Binder variants against the glucose-specific phosphotransferase enzyme IIA component

The target is the glucose-specific phosphotransferase enzyme IIA component from Actinomycetes.

Target sequence: MSVAVLAPVSGRVVPLTEVGDPVFAQSIVGPGIAVEPADEATEAVAPVDGVVAALHPHAFVVTSPTGVSVLVHLGIDTVRLKGEGFALHVVKGETVRAGQRLVDWSPPAVRAAGFAAVCPVIALDAAPEALRMARDAGTVSVGAELFSWSGG

Starting binder sequence: SRARRVRAVREARERVYRRYRPETPSDRDKIEMIDDALLHRAAAAPDDSDAEPNVRLLEVVGRVYAARRRR

The two are predicted to dock like this:
């Protein structure tokens, strides 16, 4: 049984290895891909149906009914913005649908503050071979499939 | 058991903070995000599930961030 993982923001697909944080770049917490957001990608959406298992202004985890967890981080080191520029539309523990708006933010404002805006999308604790990438380059619209995860 | 799995994840988090001393808000935040997600998974998992992979993952993350700080 596989789960489609959707792009939480529109933008350019980039490999995790280009992200400037070793936790993400070395796939230490799981494989996945990143999206360098378009300037207009001001609404970050849920990548899968599920429960909001972790929620901060700049990052979230949604856990699907089948037990897989997808981590989305909006920019790098953006916890240092202390929530400024991020507005939450959900609470931890809430059930959400894939594509549902979770966080409003501003990629240009994050860049202007001196932080990378790239967004890792991580299949937590997945074996890399359990992912089938729908794309490895180019642009993606919010809600389009980035990869599928066969649970294992 | 569920309670045992959740306790194991919590204890691993304490070990990461004690052993590696994540020194920046960014490092602490990522560990807390992952810990929250793993606690949720541990609580929801079938009774025959093992917590060790979740505990090991938290410890690996802590080691990576500690190594970055010392560099």
């Amino acid at each position: 049984m596989s789960v489609a993982v959707l792009a939480p923001v529109s933008g350019r697909v980039v490999p995790l290895t280009e992200v400037g944080d070793p936790v993400f770049a070395q796939s230490i917490v799981g494989p996945g891909i990143a999206v360098e957001p378009a300037d207009e990608a001001t609404e970050a959406v849920a990548p899968v149906d599920g429960v909001v298992a972790a929620l901060h202004p700049h990052a979230f985890v949604v856990t699907s009914p089948t037990g897989v967890s997808v981590l989305v981080h909006l920019g790098i080191d953006t916890v240092r913005l202390k929530g400024e520029g991020f507005a939450l539309h959900v609470v931890k523990g809430e059930t959400v649908r894939a594509g549902q708006r979770l966080v409003d933010w501003s990629p240009p404002a994050v860049r202007a503050a001196g932080f990378a805006a790239v967004c890792p999308v991580i299949a937590l604790d997945a074996a890399p071979e359990a992912l089938r990438m729908a794309r490895d380059a180019g642009t993606v619209s919010v809600g389009a499939e980035l990869f599928s995860w066969s649970g294992g | 058991s569920r309670a045992r799995r959740v306790r194991a994840v919590r204890e691993a988090r304490e070990r990461v903070y004690r052993r590696y001393r994540p020194e920046t808000p960014s490092d602490r935040d990522k560990i807390e995000m992952i810990d929250d997600a793993l606690l949720h998974r541990a609580a929801a998992a079938p009774d025959d599930s093992d917590a060790e992979p979740n505990v090991r993952l938290l410890e690996v993350v802590g080691r990576v961030y500690a190594a970055r700080r010392r560099r």

All structures here are computer models, and each effect on binding is predicted from them rather than measured.

1. What does V60A, in the binder's third helix, do to the starting design? It gives a predicted gain. Val60 rests against the target's Ile28, whereas the smaller Ala60 only grazes it, and the binder's Tyr65 picks up a contact with target Pro22. Trimming the side chain may let the helix settle more comfortably. This variant becomes the working design.

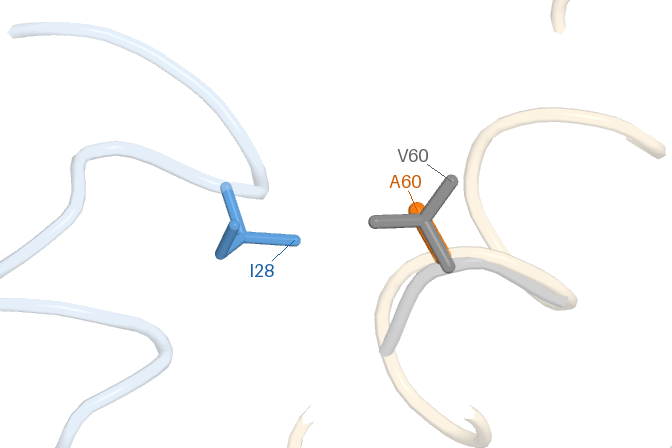
V60A beside target Ile28, with the old side chain in gray, the new one in orange and the target's residue in blue. Only one of the repeated predictions is pictured each time, with dashes for its possible hydrogen bonds; the description keeps to bonds found in a majority of the models.

2. How does the working design respond to D36F in the second helix? The result is a large predicted loss. Asp36 lies against target Ala54 and forms a salt bridge with target Lys92, but with Phe36 the binder cannot be placed reliably. A bulky, uncharged ring probably suits this partly polar spot much less than an acid does. Asp36 stays.

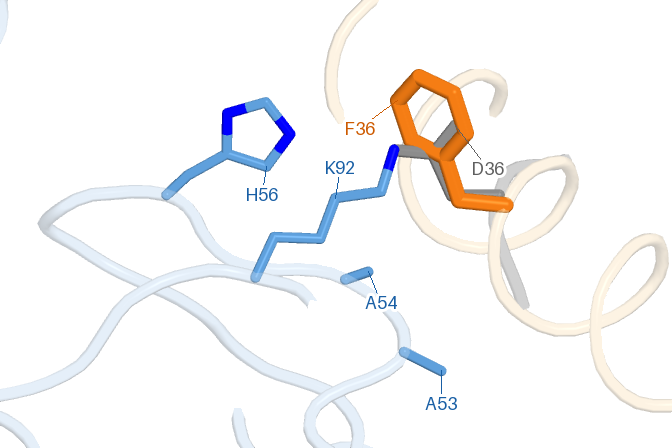
D36F with target Ala53, Ala54, His56 and Lys92.

3. What follows from D29R, a charge reversal earlier in the same helix? A large loss is predicted. Asp29 hydrogen-bonds to the target's His56 and His58 and sits against its Val79, while the Arg29 variant has no dependable bound structure. Arginine is long, positive and a hydrogen-bond donor, so it presumably cannot replace a compact acceptor beside the histidines. The edit is dropped.

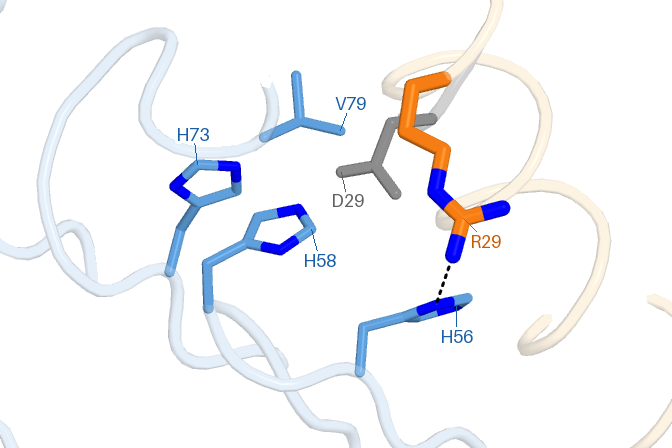
D29R among target His56, His58, His73 and Val79.

4. What happens when A37I enlarges a nonpolar side chain in the second helix? It brings a large predicted loss. Ala37 touches target Val61, and with Ile37 the model finds no convincing way to dock the binder. Isoleucine branches right next to the backbone, and bulk so close to the helix may hold it off the target. Ala37 is retained.

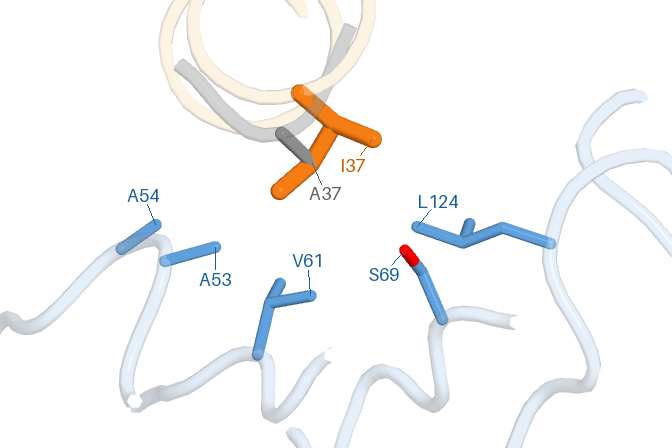
A37I with target Ala53, Ala54, Val61, Ser69 and Leu124.

5. How does L57F, in the third helix, compare with the working design? It comes out as a predicted loss. Phe57 meets the same target residues as Leu57, Val29 and Asp125. Elsewhere, the binder's Lys30 and His40 gain contacts with target Val23 and Val51, respectively, but Lys30 and Tyr65 stop packing against target Asp21, and Tyr65 loses its hydrogen bond to it. The rigid ring may shift the binder enough to disturb that distant patch, and the edit is not kept.

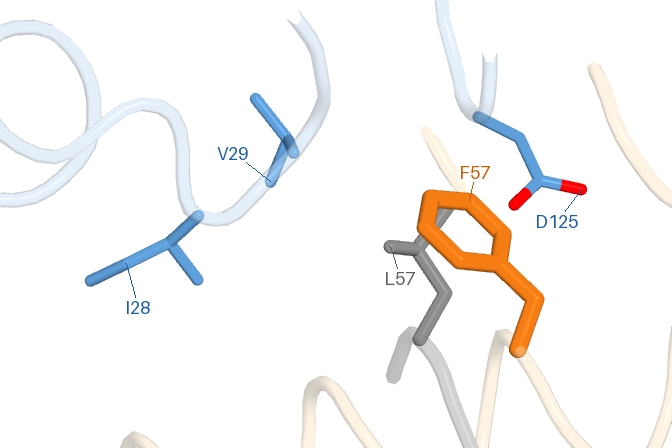
L57F near target Ile28, Val29 and Asp125.

6. What is the effect of M33I+L57Y, one edit in the second helix and one in the third? Together they give a predicted loss. Met33 touches target Ala54, His56, Ala59 and Phe60, of which Ile33 here keeps only His56. Tyr57 preserves the leucine's contacts and adds a hydrogen bond to the backbone of target Val29, while the binder's Tyr65 again lets go of target Asp21. This trial alone cannot divide the blame, and the pair is set aside.

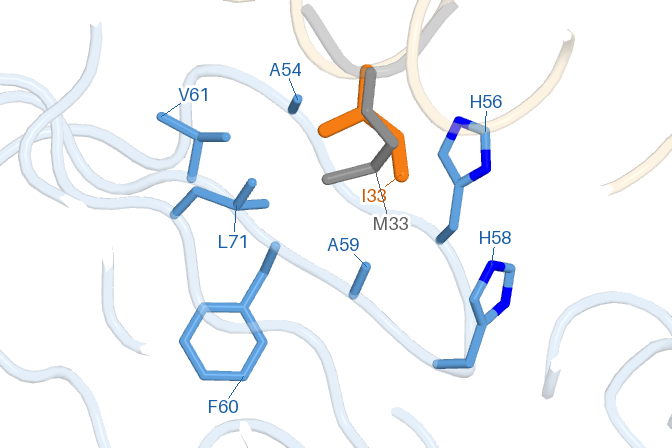
M33I with target residues including Ala54, His56, Ala59 and Phe60.

7. What does L57W do by placing the largest aromatic side chain in the third helix? The outcome is a predicted loss. Trp57 still contacts target Val29 and Asp125, reaches Leu124 and hydrogen-bonds to Asp125, as does the binder's Asn54. Meanwhile binder Asp29 switches its hydrogen bond from target His56 to His73, and Tyr65 leaves target Pro22. These mixed changes do not clearly explain the result. The working design keeps Leu57.

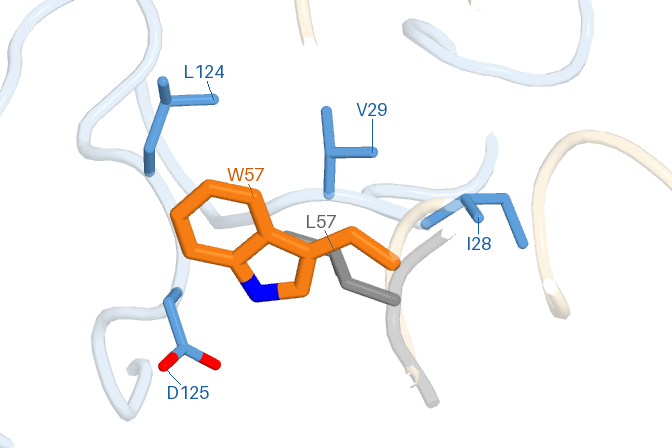
L57W beside target Ile28, Val29, Leu124 and Asp125.

8. How does L57Y fare on its own? It too is a predicted loss. Tyr57 lies against target Val29 and Asp125 and bonds to the Val29 backbone, but as with phenylalanine, the binder's Lys30 and Tyr65 give up contacts with target Asp21. With every aromatic replacement behind leucine, a smaller aliphatic side chain seems to seat this helix better, even without an extra hydrogen bond. Leu57 remains.

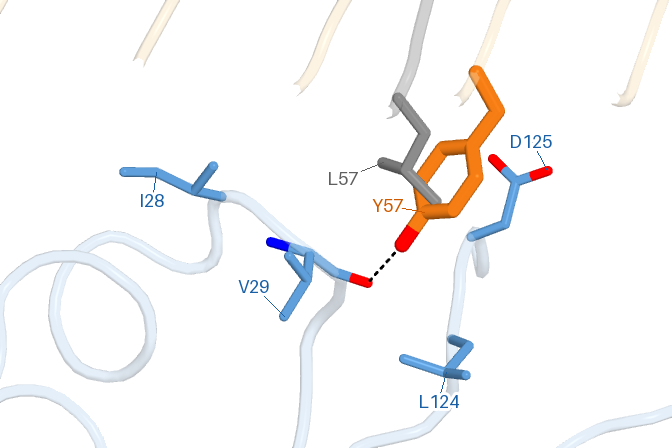
L57Y beside target Ile28, Val29, Leu124 and Asp125.

9. What comes of S26Q+H40Q, which puts glutamine toward both ends of the second helix? The pair produces a large predicted loss. Ser26 hydrogen-bonds to target Asp77, and His40 leans on target Ala53 and Thr63. The variant yields no trustworthy complex, so its new contacts are unknown. Glutamine could be too long for the first site, a poor substitute for a ring at the second, or both. Neither edit is carried forward.

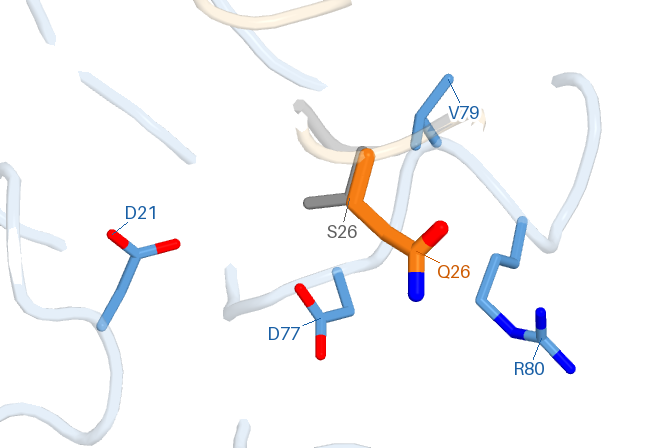
S26Q with target Asp21, Asp77, Val79 and Arg80.

10. What if D29L replaces an acid in the second helix with a nonpolar side chain of similar shape? The prediction is a large loss. Leu29 sits against target His56, His58 and Val79 but cannot make the aspartate's hydrogen bonds to the histidines. The binder's Lys30 gains a salt bridge with target Asp77 while losing its packing against Asp21 and Phe24. Taken with D29R, this suggests that the site needs a hydrogen-bond acceptor and that filling the space is not enough. Asp29 stays.

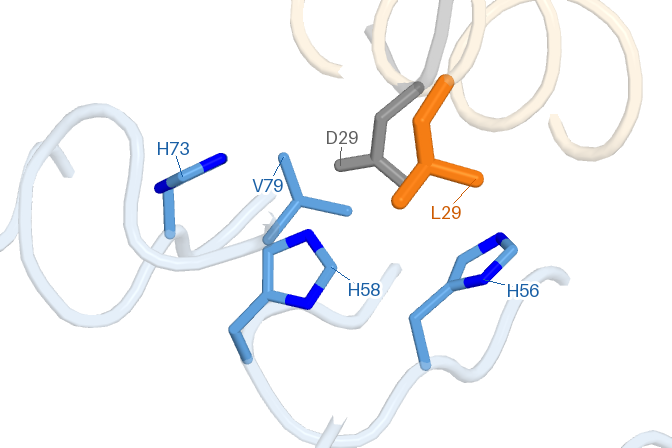
D29L among target His56, His58, His73 and Val79.

11. What does M33I do alone, in the middle of the second helix? It delivers a large predicted gain. Ile33 keeps the methionine's contacts with target His56 and Ala59, gives up Ala54 and Phe60, and reaches Leu71. A compact, less flexible hydrophobic side chain may fit this patch more snugly. The Leu71 contact is absent in trial 6, which suggests that Tyr57 keeps the isoleucine from seating there. M33I joins the working design.

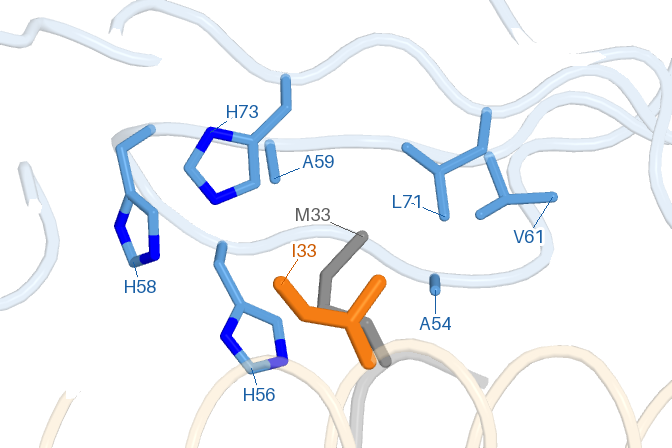
M33I with target residues including His56, Ala59, Val61 and Leu71.

12. How does A37I+A60I, adding isoleucine to both the second and third helices, turn out? It ends in a large predicted loss. Ala37 contacts target Val61 and Ala60 just brushes target Ile28, but with both replaced, the binder's position on the target becomes uncertain. A37I has that effect alone in trial 4 and may be sufficient here, so the share of A60I is unknown. Both alanines are kept.

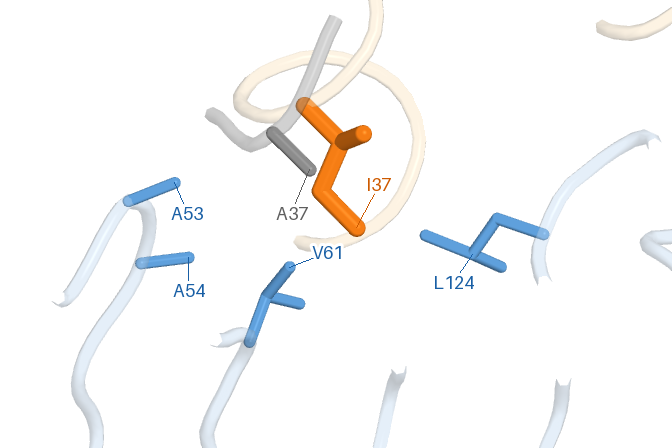
A37I near target Ala53, Ala54, Val61 and Leu124.

13. What results when R41N+P53R removes an arginine from the second helix and adds one in a loop? A large predicted loss follows. Arg41 forms a salt bridge with target Asp125, whereas Asn41 hydrogen-bonds to target Thr63 and Ser69. Arg53 takes over the bridge to Asp125, which Pro53 hardly reaches. However, binder Asp36 parts from target Lys92, and binder His40 from target Thr63. Moving the charge may displace the helix, or removing proline may loosen the loop; the trial cannot tell these apart. The pair is discarded.

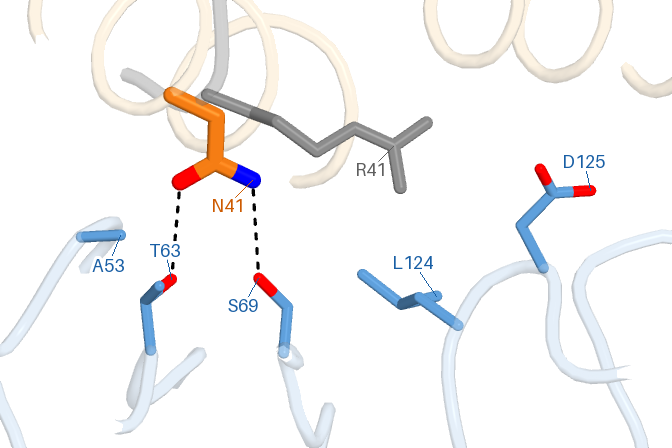
R41N with target Ala53, Thr63, Ser69, Leu124 and Asp125.

14. What is the effect of K30R+E32D, two edits that preserve charge in the second helix? They cause a large predicted loss. Like Lys30, Arg30 pairs with target Asp21 and lies against Phe24, and it adds a hydrogen bond to target His73. Binder residue 32 only skims target His56 as either acid. Ile33 loses its contact with target Leu71, which may matter, but the contacts otherwise explain little of so large an effect. The working design is unchanged.

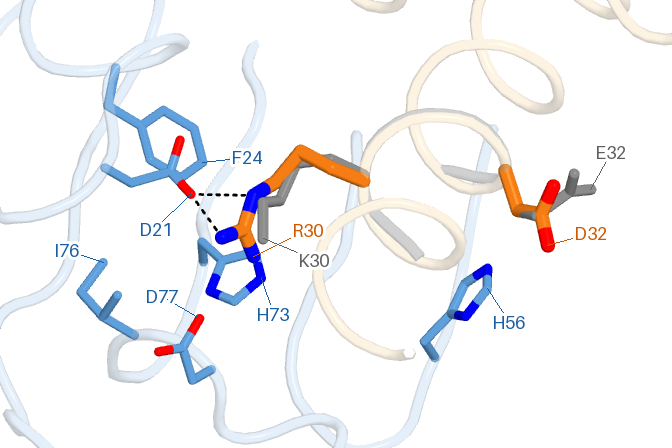
K30R+E32D with target residues including Asp21, Phe24, His56 and His73.

15. What does H40Q do without an edit at Ser26? By itself it gives a large predicted loss. His40 rests on target Ala53 and Thr63, while Gln40 holds only Ala53, and farther along the helix Asp29 trades target His56 for His73. The flat histidine ring probably covers this surface better than a flexible amide. H40Q could therefore account for trial 9, leaving the effect of S26Q unresolved. His40 is retained.

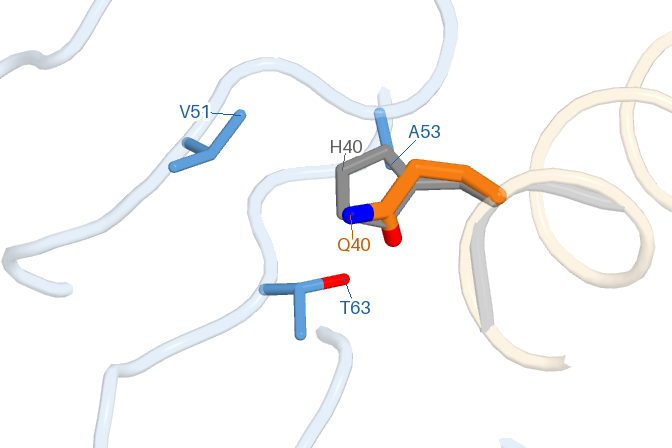
H40Q beside target Val51, Ala53 and Thr63.

16. How does the third helix take A60F? The edit registers as a predicted loss. Phe60 presses against target Ile28, which Ala60 scarcely touches, and binder Lys30 regains packing against target Asp21. Valine also makes fuller contact with Ile28 and also trails alanine, so this position appears to benefit more from clearance than from added contact. Ala60 stays.

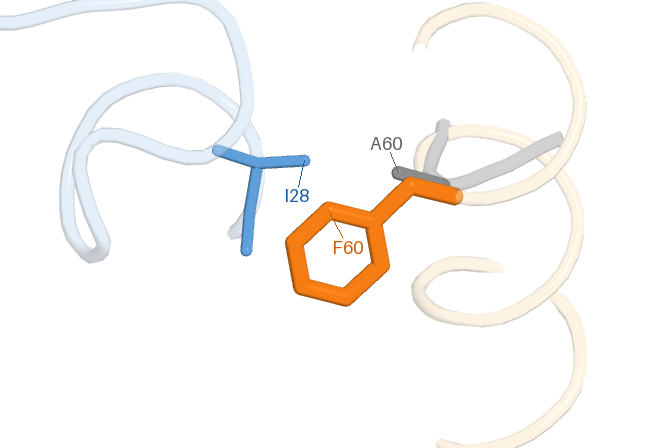
A60F next to target Ile28.

17. What happens with D36E+A37M, which lengthens two neighboring side chains in the second helix? The pair yields a predicted gain. Glu36 keeps the contact with target Ala54 and exchanges the salt bridge to Lys92 for a hydrogen bond to His56, while binder Asp29 shifts from target His56 to His73. Met37 touches target Val61, as alanine does, and extends to Ser69 and Leu124. Binder Ile34 also reaches Leu124, and Asn54 bonds to target Asp125. Unbranched methionine may thread into space that isoleucine cannot use, though neither edit can be credited separately. Both enter the working design.

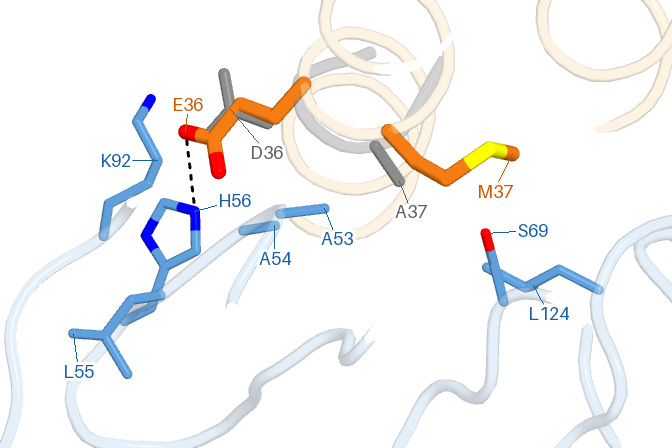
D36E+A37M with target residues including Ala54, His56, Ser69, Lys92 and Leu124.

The best design overall carries M33I+D36E+A37M+V60A. It shows a large predicted gain over the start, and its interface is modelled with confidence.

Final binder sequence: SRARRVRAVREARERVYRRYRPETPSDRDKIEIIDEMLLHRAAAAPDDSDAEPNVRLLEAVGRVYAARRRR

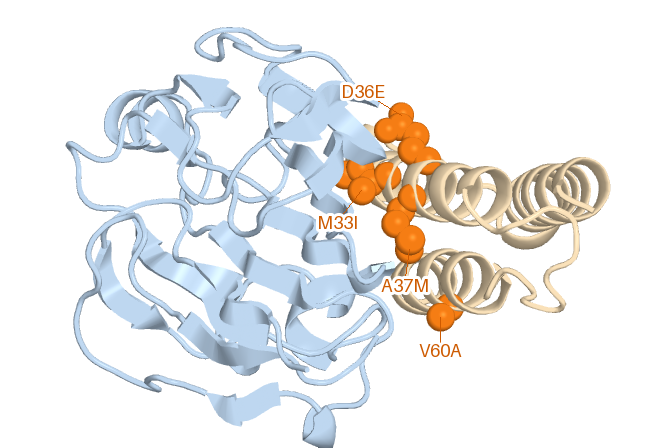
The final complex, with the target in pale blue, the binder in pale orange and the side chains that differ from the start as orange spheres.

Against this target, the predictions favor a binder whose second helix combines polar anchors with well-shaped hydrophobic side chains. Position 29 calls for a hydrogen-bond acceptor, here aspartate, beside the target's histidines, and position 40 for histidine over target Ala53 and Thr63. Position 36 does best with an acid, although its salt bridge to target Lys92 appears dispensable. The favored design also keeps Ser26 bonded to target Asp77, Lys30 paired with target Asp21 and Arg41 paired with target Asp125, though these positions are edited only in pairs. Between the anchors, the models prefer isoleucine at 33 and accept alanine at 37, with Met37 alongside Glu36 better still.

On the third helix, the predictions favor leucine at 57 against target Val29 and a small alanine at 60 facing target Ile28. The binder's Val64, Tyr65 and Arg68, never edited, cover the patch around target Asp21 and Pro22. The changes to avoid are aromatic rings at 36, 57 or 60, isoleucine at 37, arginine or leucine at 29, and glutamine at 40. An added contact is best judged by what happens across the whole interface, since several variants gain one locally and are still predicted to bind less well.